The target is a putative Zn-dependent protease from Actinomycetes.

Target sequence: MDTLLLEFERGRMYFEAKDYIGAARVLAEVVEAAPEQTGARLLLARAYYHSAQLRRAEAELRRVLERDPADTYACLLLGRTLQRQNRHREAQPYLRMHAAMTGAPESYGSSGSSGASGSSGASGDAAPA

Starting antibody Fv, numbered sequentially along each chain: VH: QVQLQESGPGLVKPSETLSLTCTVSGFSISYQYWHWVRQAPGKGLEWLGVINVNGKTYYNTPFTSRLTISVDTSKNQFSLKLSSVTAADTAVYYCARIRLRSGLHWGQGTLVTVSS VL: EIVLTQSPDFQSVTPKEKVTITCRASQSVVKYFHWYQQKPDQSPKLLIKHATTLVSGIPSRFSGSGSGTDFTLTINSLEAEDAATYYCQQYYKVSLTFGQGTKLEIK

Predicted complex (target, then binder):
């Protein structure tokens, strides 16, 4: 059993208790020690997001996307992080990429028209908590 | 400032159970992993095991049949029981906390002598 | 189990000399590694944390280097008060292990 894994579990315990500032402190050390561990970096970004540390959340999410540009969850959360900063134009490419990768649920399950009012198939509704 | 203090009987008879308590001051034991380490006279340091507030434990393999580590969050304490002791279990016993980058924070240690 | 092997086991040293103590791990511990000093009848005292970081309050004559499997503790100008036993420790695994110790004495 790795000490790094135990520290990640400790960060998760803070997160599950909704102590997002505490979670971020623990998880920041885990990410520094293992920068390639995408799971820890995503949880750190979620902790920053839920503790209103939006610039820090953005930075971590951009690092995830540098490694994997098609990370569906990172696109969603980065888009929402930018929206909370009132950076709506910058958010749109990420939110559109997330929608494209997950398919459109449907309120627009099948678009029958060529208008700008698109429509989308159902599925993939990952609302971050 | 975090302080760790071991307490318990300093003398234990062979075949009986060694029982120690670590009292943590200045910090909650919740969300932490708490270790026990010992050092026999003139010997090196030996890790015994670890516990968290949810009761999850990991024991050093030679001790798995004799060692119990437990936690009492209401008293901000965690405890060690080592059954069927012999003279080889005579040691200074330390409680400790470890962090990824800030090191091991030790208690002062308490000598336990196993003797008839 | 990660075995830590220190070298030397014992060294008799003249004050003001440079002392080097090595520790080799049986597998990589990255930098999850500490150095301790222990004087008689005292608990171990942390000198170097995370392989290379000097602990606040420890004299600057102490330094640590290395990562992976090979680690070194250096005392650049030995003082009489540095006579002690020195231990390396890995914390890469939750099952902590320690080196066998290096005893330094003053000539």

All structures and effects on binding described here are computed, not measured.

## Trial 1: heavy N52I and V53P

Both mutations fall in CDR-H2, where heavy N52 and V53 only graze target M13. The variant is a better predicted binder and becomes the parent.

Heavy P53 packs against target R10 and M13, heavy I52 brushes target L6, and heavy Y33 gains hydrogen bonds to target E7. Light K93 loses a hydrogen bond to target T3. Proline may steady the loop against the helix while isoleucine suits its nonpolar neighbor, but their contributions cannot be separated.

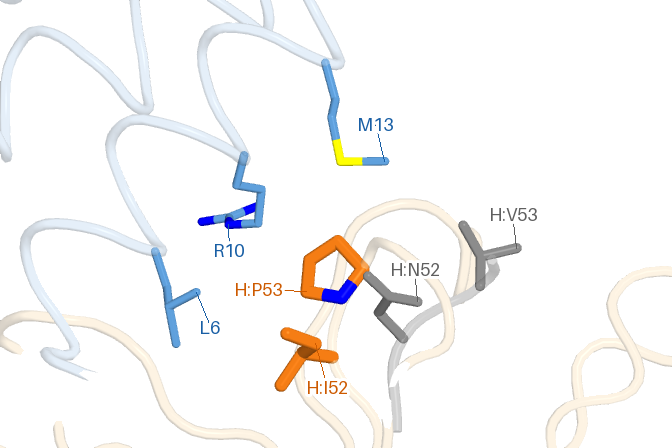
Heavy V53P and N52I near target L6, R10 and M13, with the old binder laid onto the new pose, old side chains gray, new ones orange and target residues blue. The close-ups each come from a single predicted structure, whose polar contacts are dashed; the description keeps to bonds found in a majority of the models.

## Trial 2: heavy S102K

Heavy S102, in CDR-H3, has no stable contact with the target. With lysine there, predicted binding is about the same, and the parent stays. The lysine only skims target E29, probably too loosely for the opposite charges to matter.

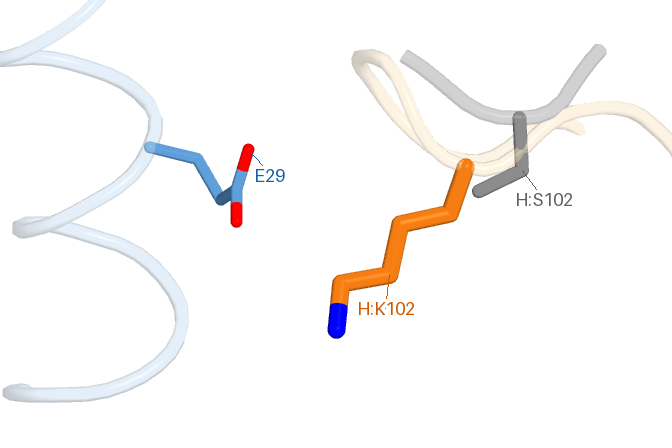
Heavy S102K beside target E29.

## Trial 3: heavy Y31L and I98L

Heavy Y31, in CDR-H1, lies against target M13 and Y14 and hydrogen-bonds through its backbone to target R10. Heavy I98, in CDR-H3, makes no lasting contact. Predicted binding is stronger with the two leucines, and both are carried forward.

Heavy L31 keeps the backbone bond but not the packing, and heavy L98 just reaches target T3. Elsewhere, the backbones of heavy L100 and R101 gain hydrogen bonds to target E29 and light Y32 meets target L4, while heavy Q32 and Y33 lose some contacts. The benefit may come from a resettling of the loops, with neither mutation tested alone.

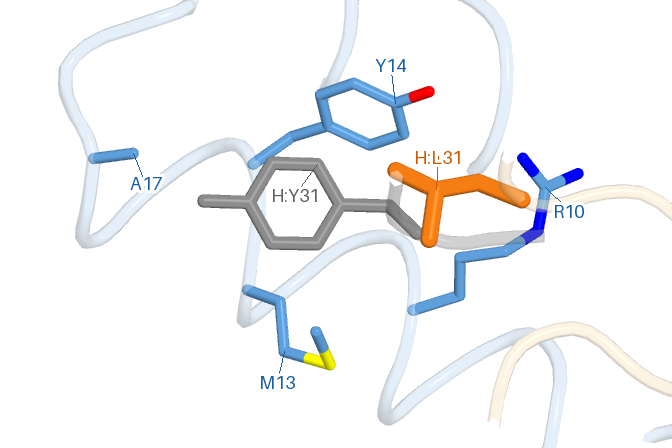
Heavy Y31L with target R10, M13, Y14 and A17.

## Trial 4: heavy R99Y and light V94F

Heavy R99, in CDR-H3, forms a salt bridge with target E29. Light V94, in CDR-L3, rests on target T3 and makes backbone hydrogen bonds to target M1 and T3. The double mutant is a far poorer predicted binder and is set aside.

No reliable binding arrangement emerges, so contacts cannot explain the loss. Removing the salt bridge and crowding the target's N-terminus are both plausible causes.

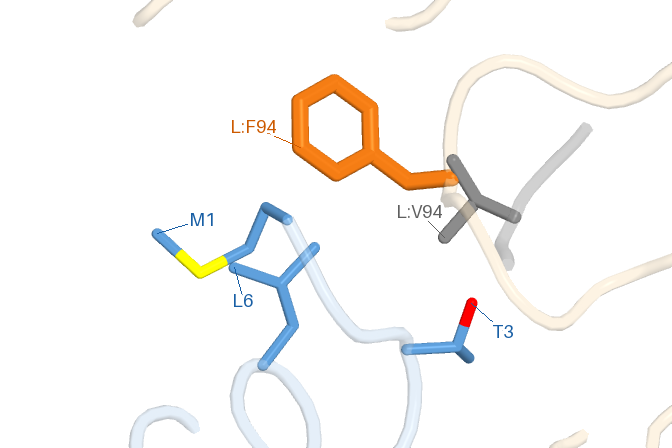
Light V94F with target M1, T3 and L6.

## Trial 5: heavy R101L and light K31R

Heavy R101, in CDR-H3, contacts target E29 and forms a salt bridge with target E32. Light K31, in CDR-L1, pairs with target E36 and hydrogen-bonds to the backbone of target A33. The mutations leave predicted binding essentially unchanged, and neither is kept.

Heavy L101 lies along target E29 and E32, while light R31 has no steady partner. The lost salt bridges may be worth little, as is common near solvent, or new CDR-H1 contacts may offset them.

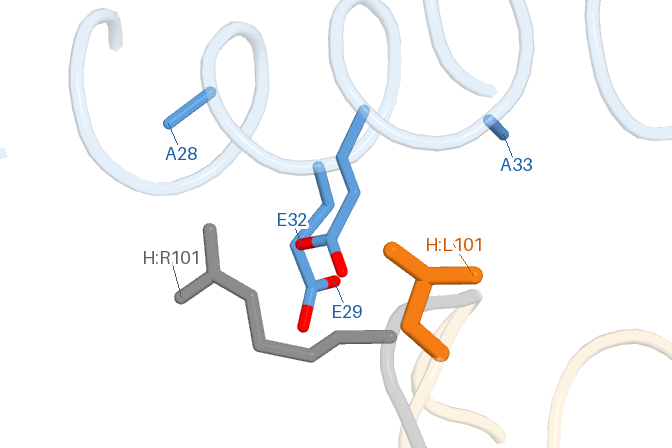
Heavy R101L with target A28, E29, E32 and A33.

## Trial 6: heavy L100F

Heavy L100, in CDR-H3, sits among target L4, E7, E29 and V30, with a backbone hydrogen bond to E29. Phenylalanine makes this a far better predicted binder, which becomes the parent.

The ring packs against target T3, L4, E7, E29 and A33. Heavy L31 gains contact with target M13, and heavy Q32 hydrogen-bonds to target R10 and Y14. A larger, flat nonpolar side chain probably fills the space between the target helices more fully, apparently outweighing the loss of salt bridges from heavy R99 to target E29 and heavy R101 to target E32.

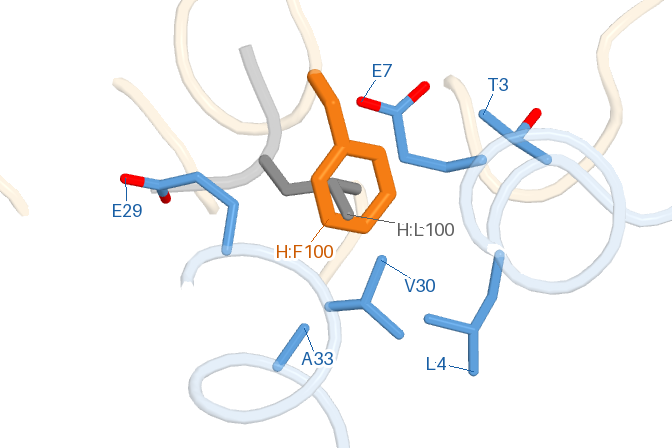
Heavy L100F among target T3, L4, E7, E29, V30 and A33.

## Trial 7: heavy F100H

Histidine replaces the heavy F100 ring that touches target T3, L4, E7, E29 and A33. Predicted binding is far weaker, so phenylalanine stays.

Heavy H100 hydrogen-bonds to target E29 but packs only against target E7, and heavy R101 loses its salt bridge to target E29. The site seems to need nonpolar bulk, which a smaller polar ring and its hydrogen bond do not replace.

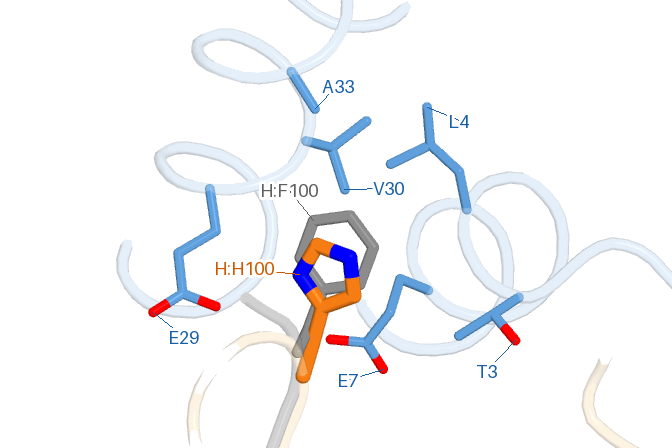
Heavy F100H among target T3, L4, E7, E29, V30 and A33.

## Trial 8: heavy S30L and light K93M

Heavy S30, in CDR-H1, grazes target Y14. Light K93, in CDR-L3, makes a salt bridge with target D2 and a backbone hydrogen bond to target T3. The variant is a comparable predicted binder, and the parent is retained.

Heavy L30 remains peripheral. Light M93 keeps the backbone bond and trades the salt bridge for packing against target M1, which suggests that its charge is dispensable.

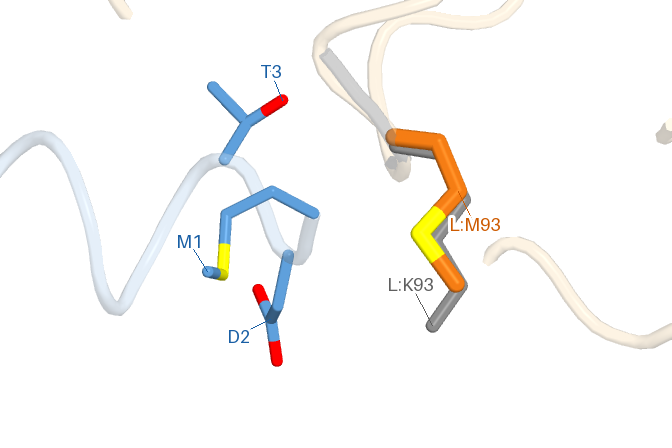
Light K93M beside target M1, D2 and T3.

## Trial 9: heavy I52D and light V94I

Heavy I52 and light V94 both rest against target L6 in this parent, and the valine's backbone bonds to target M1 and T3. Together the mutations make predicted binding much weaker, and both are dropped.

Heavy D52 has no stable contact. Light I94 still touches target L6 but loses both backbone bonds, and heavy Q32 and Y33 also lose hydrogen bonds. A charge beside a leucine is probably unfavorable, though the larger light-chain residue could also displace the target's N-terminus.

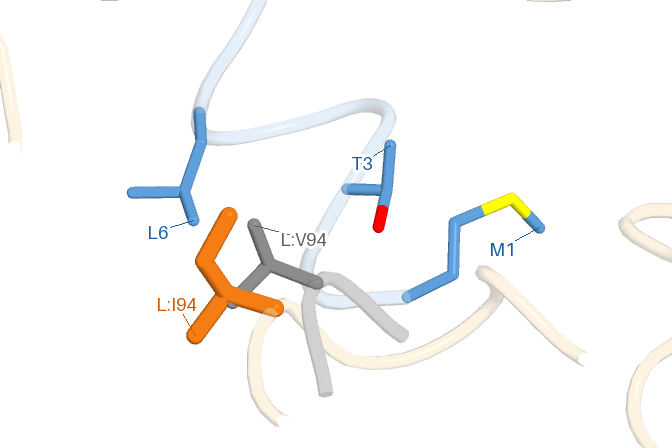
Light V94I with target M1, T3 and L6.

## Trial 10: heavy I52V and light S95P

Heavy I52 touches target L6, whereas light S95, in CDR-L3, has no consistent contact. The result is a poorer predicted binder, so the parent stands.

Heavy V52 still reaches target L6, and light P95 makes no steady contact. However, target T3 loses its packing with heavy F100 and its hydrogen bonds to the backbones of light K93 and V94. Proline may distort CDR-L3, although the shorter valine could share the blame.

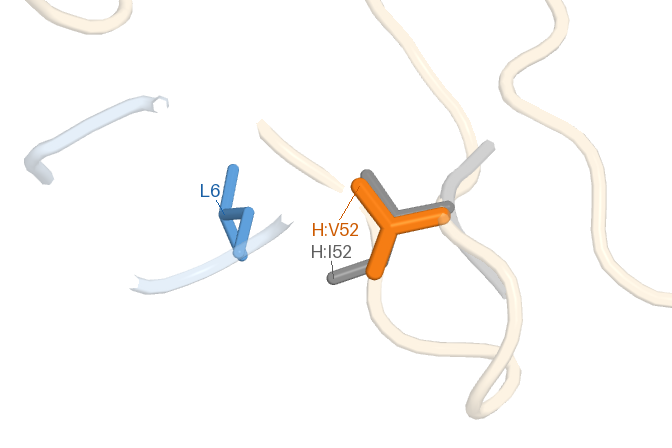
Heavy I52V beside target L6.

## Trial 11: heavy I52W

Tryptophan replaces heavy I52 at its contact with target L6. Predicted binding is weaker, and isoleucine is kept.

Heavy W52 also packs against target L6, but heavy L31 leaves target M13 and heavy Q32 loses its bonds to target R10 and Y14. The bulky ring probably shifts the binder at the expense of CDR-H1, despite some new contacts elsewhere.

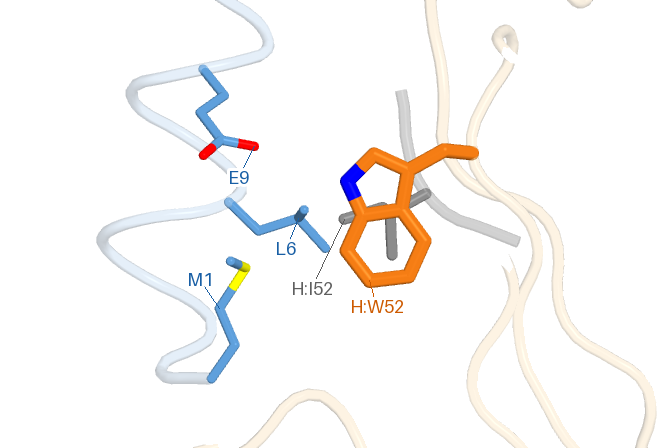
Heavy I52W near target M1, L6 and E9, with the old binder laid onto the new pose.

## Trial 12: heavy L31I

Heavy L31 lies against target M13 and Y14, with its backbone bonded to target R10. Isoleucine makes no appreciable difference to predicted binding, and leucine remains. Heavy I31 preserves those contacts and adds packing against target R10, so this site seems to accept either branching pattern.

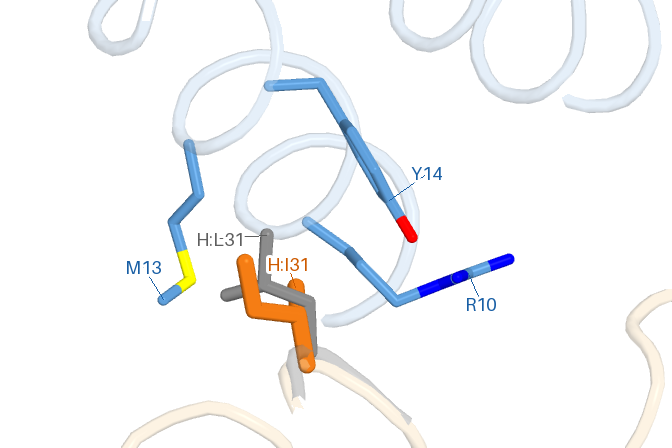
Heavy L31I with target R10, M13 and Y14.

## Trial 13: heavy N54S and Y58E

In CDR-H2, heavy N54 brushes target M13 and heavy Y58 leans on target M1. Predicted binding holds about level, and the parent is unchanged.

Both replacements keep those contacts, and heavy I52 and light V94 also meet target M1. The aromatic ring appears unnecessary here, perhaps because these neighbors compensate.

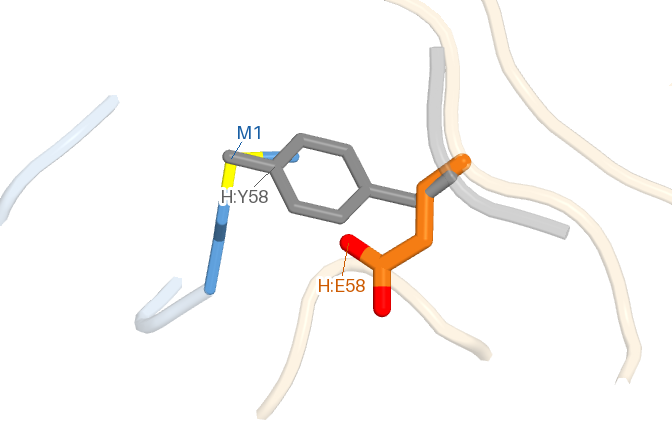
Heavy Y58E beside target M1.

## Trial 14: heavy R101L

This mutation now comes alone, in a parent where heavy R101 forms a salt bridge with target E29 and packs against target E32 and A33. The variant is about as good a predicted binder and is not adopted. Heavy L101 rests on target E29 and E32, suggesting that packing can stand in for the charge pair.

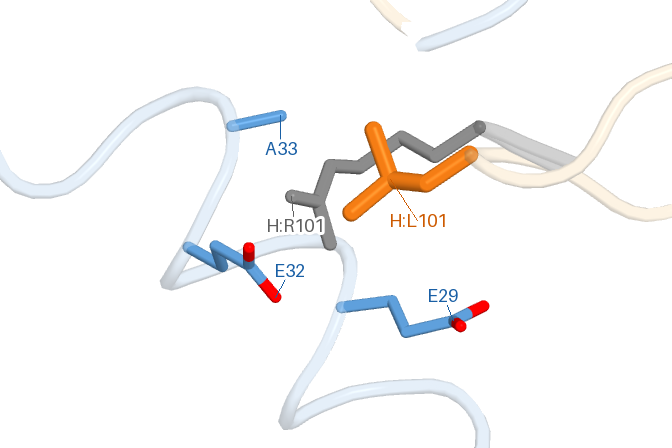
Heavy R101L with target E29, E32 and A33.

## Trial 15: heavy Y58T and R101D

Heavy Y58 contacts target M1, while heavy R101 pairs with target E29 and lies against target E32 and A33. With both replaced, predicted binding is weaker, and the parent stays.

Heavy T58 has no steady contact, heavy D101 puts a negative charge close to target E29, and heavy P53 loses its packing against target M13. Repulsion is a likely cause, since neutral leucine is tolerated at heavy 101, but the lost packing may also contribute.

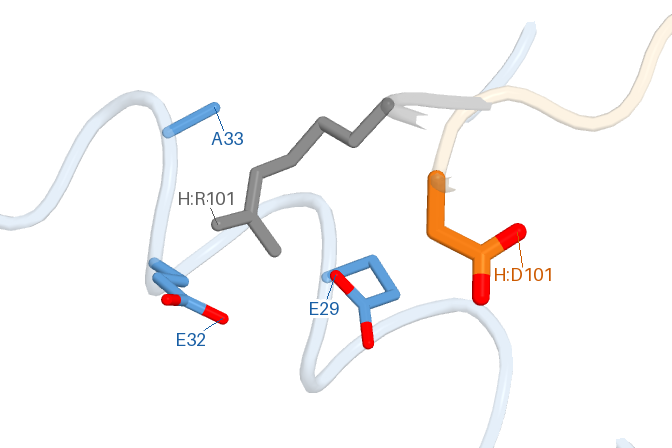
Heavy R101D with target E29, E32 and A33.

## The resulting design

The best of the series is the trial 6 variant, a far better predicted binder than the start, with a confidently modelled interface. It carries heavy Y31L, N52I, V53P, I98L and L100F, and its light chain is unchanged.

Final sequence: VH: QVQLQESGPGLVKPSETLSLTCTVSGFSISLQYWHWVRQAPGKGLEWLGVIIPNGKTYYNTPFTSRLTISVDTSKNQFSLKLSSVTAADTAVYYCARLRFRSGLHWGQGTLVTVSS VL: EIVLTQSPDFQSVTPKEKVTITCRASQSVVKYFHWYQQKPDQSPKLLIKHATTLVSGIPSRFSGSGSGTDFTLTINSLEAEDAATYYCQQYYKVSLTFGQGTKLEIK

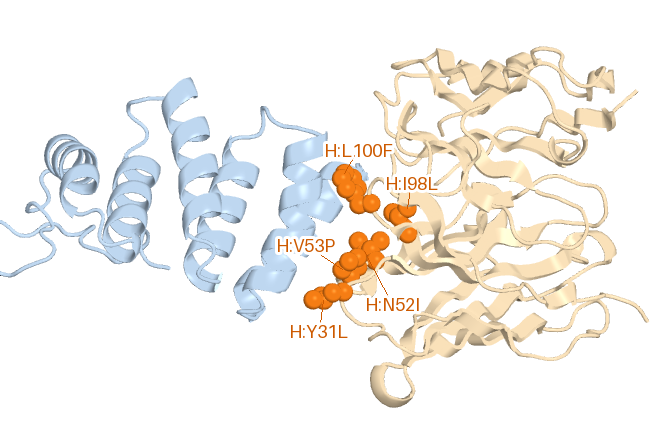
The final complex, with the target pale blue, the binder pale orange and side chains that differ from the start as orange spheres.

## What this target wants

The predictions most clearly favor a large nonpolar ring at heavy 100, against target T3, L4, E7, E29 and A33. Phenylalanine does far better there than leucine or histidine.

Along the target helix from L6 to Y14, they favor medium-sized nonpolar side chains: isoleucine at heavy 52 together with proline at heavy 53, and leucine or isoleucine at heavy 31. Heavy Q32 and Y33 supply hydrogen bonds alongside. The backbone of light 91 to 94 holds target M1 and T3, and light V94 and S95 are safest left alone, although the evidence comes only from paired mutations.

Individual salt bridges appear to matter less, since heavy 101 and light 93 tolerate nonpolar replacements. The predictions argue against histidine at heavy 100 and tryptophan at heavy 52 and, less conclusively, against aspartate at heavy 52 or 101.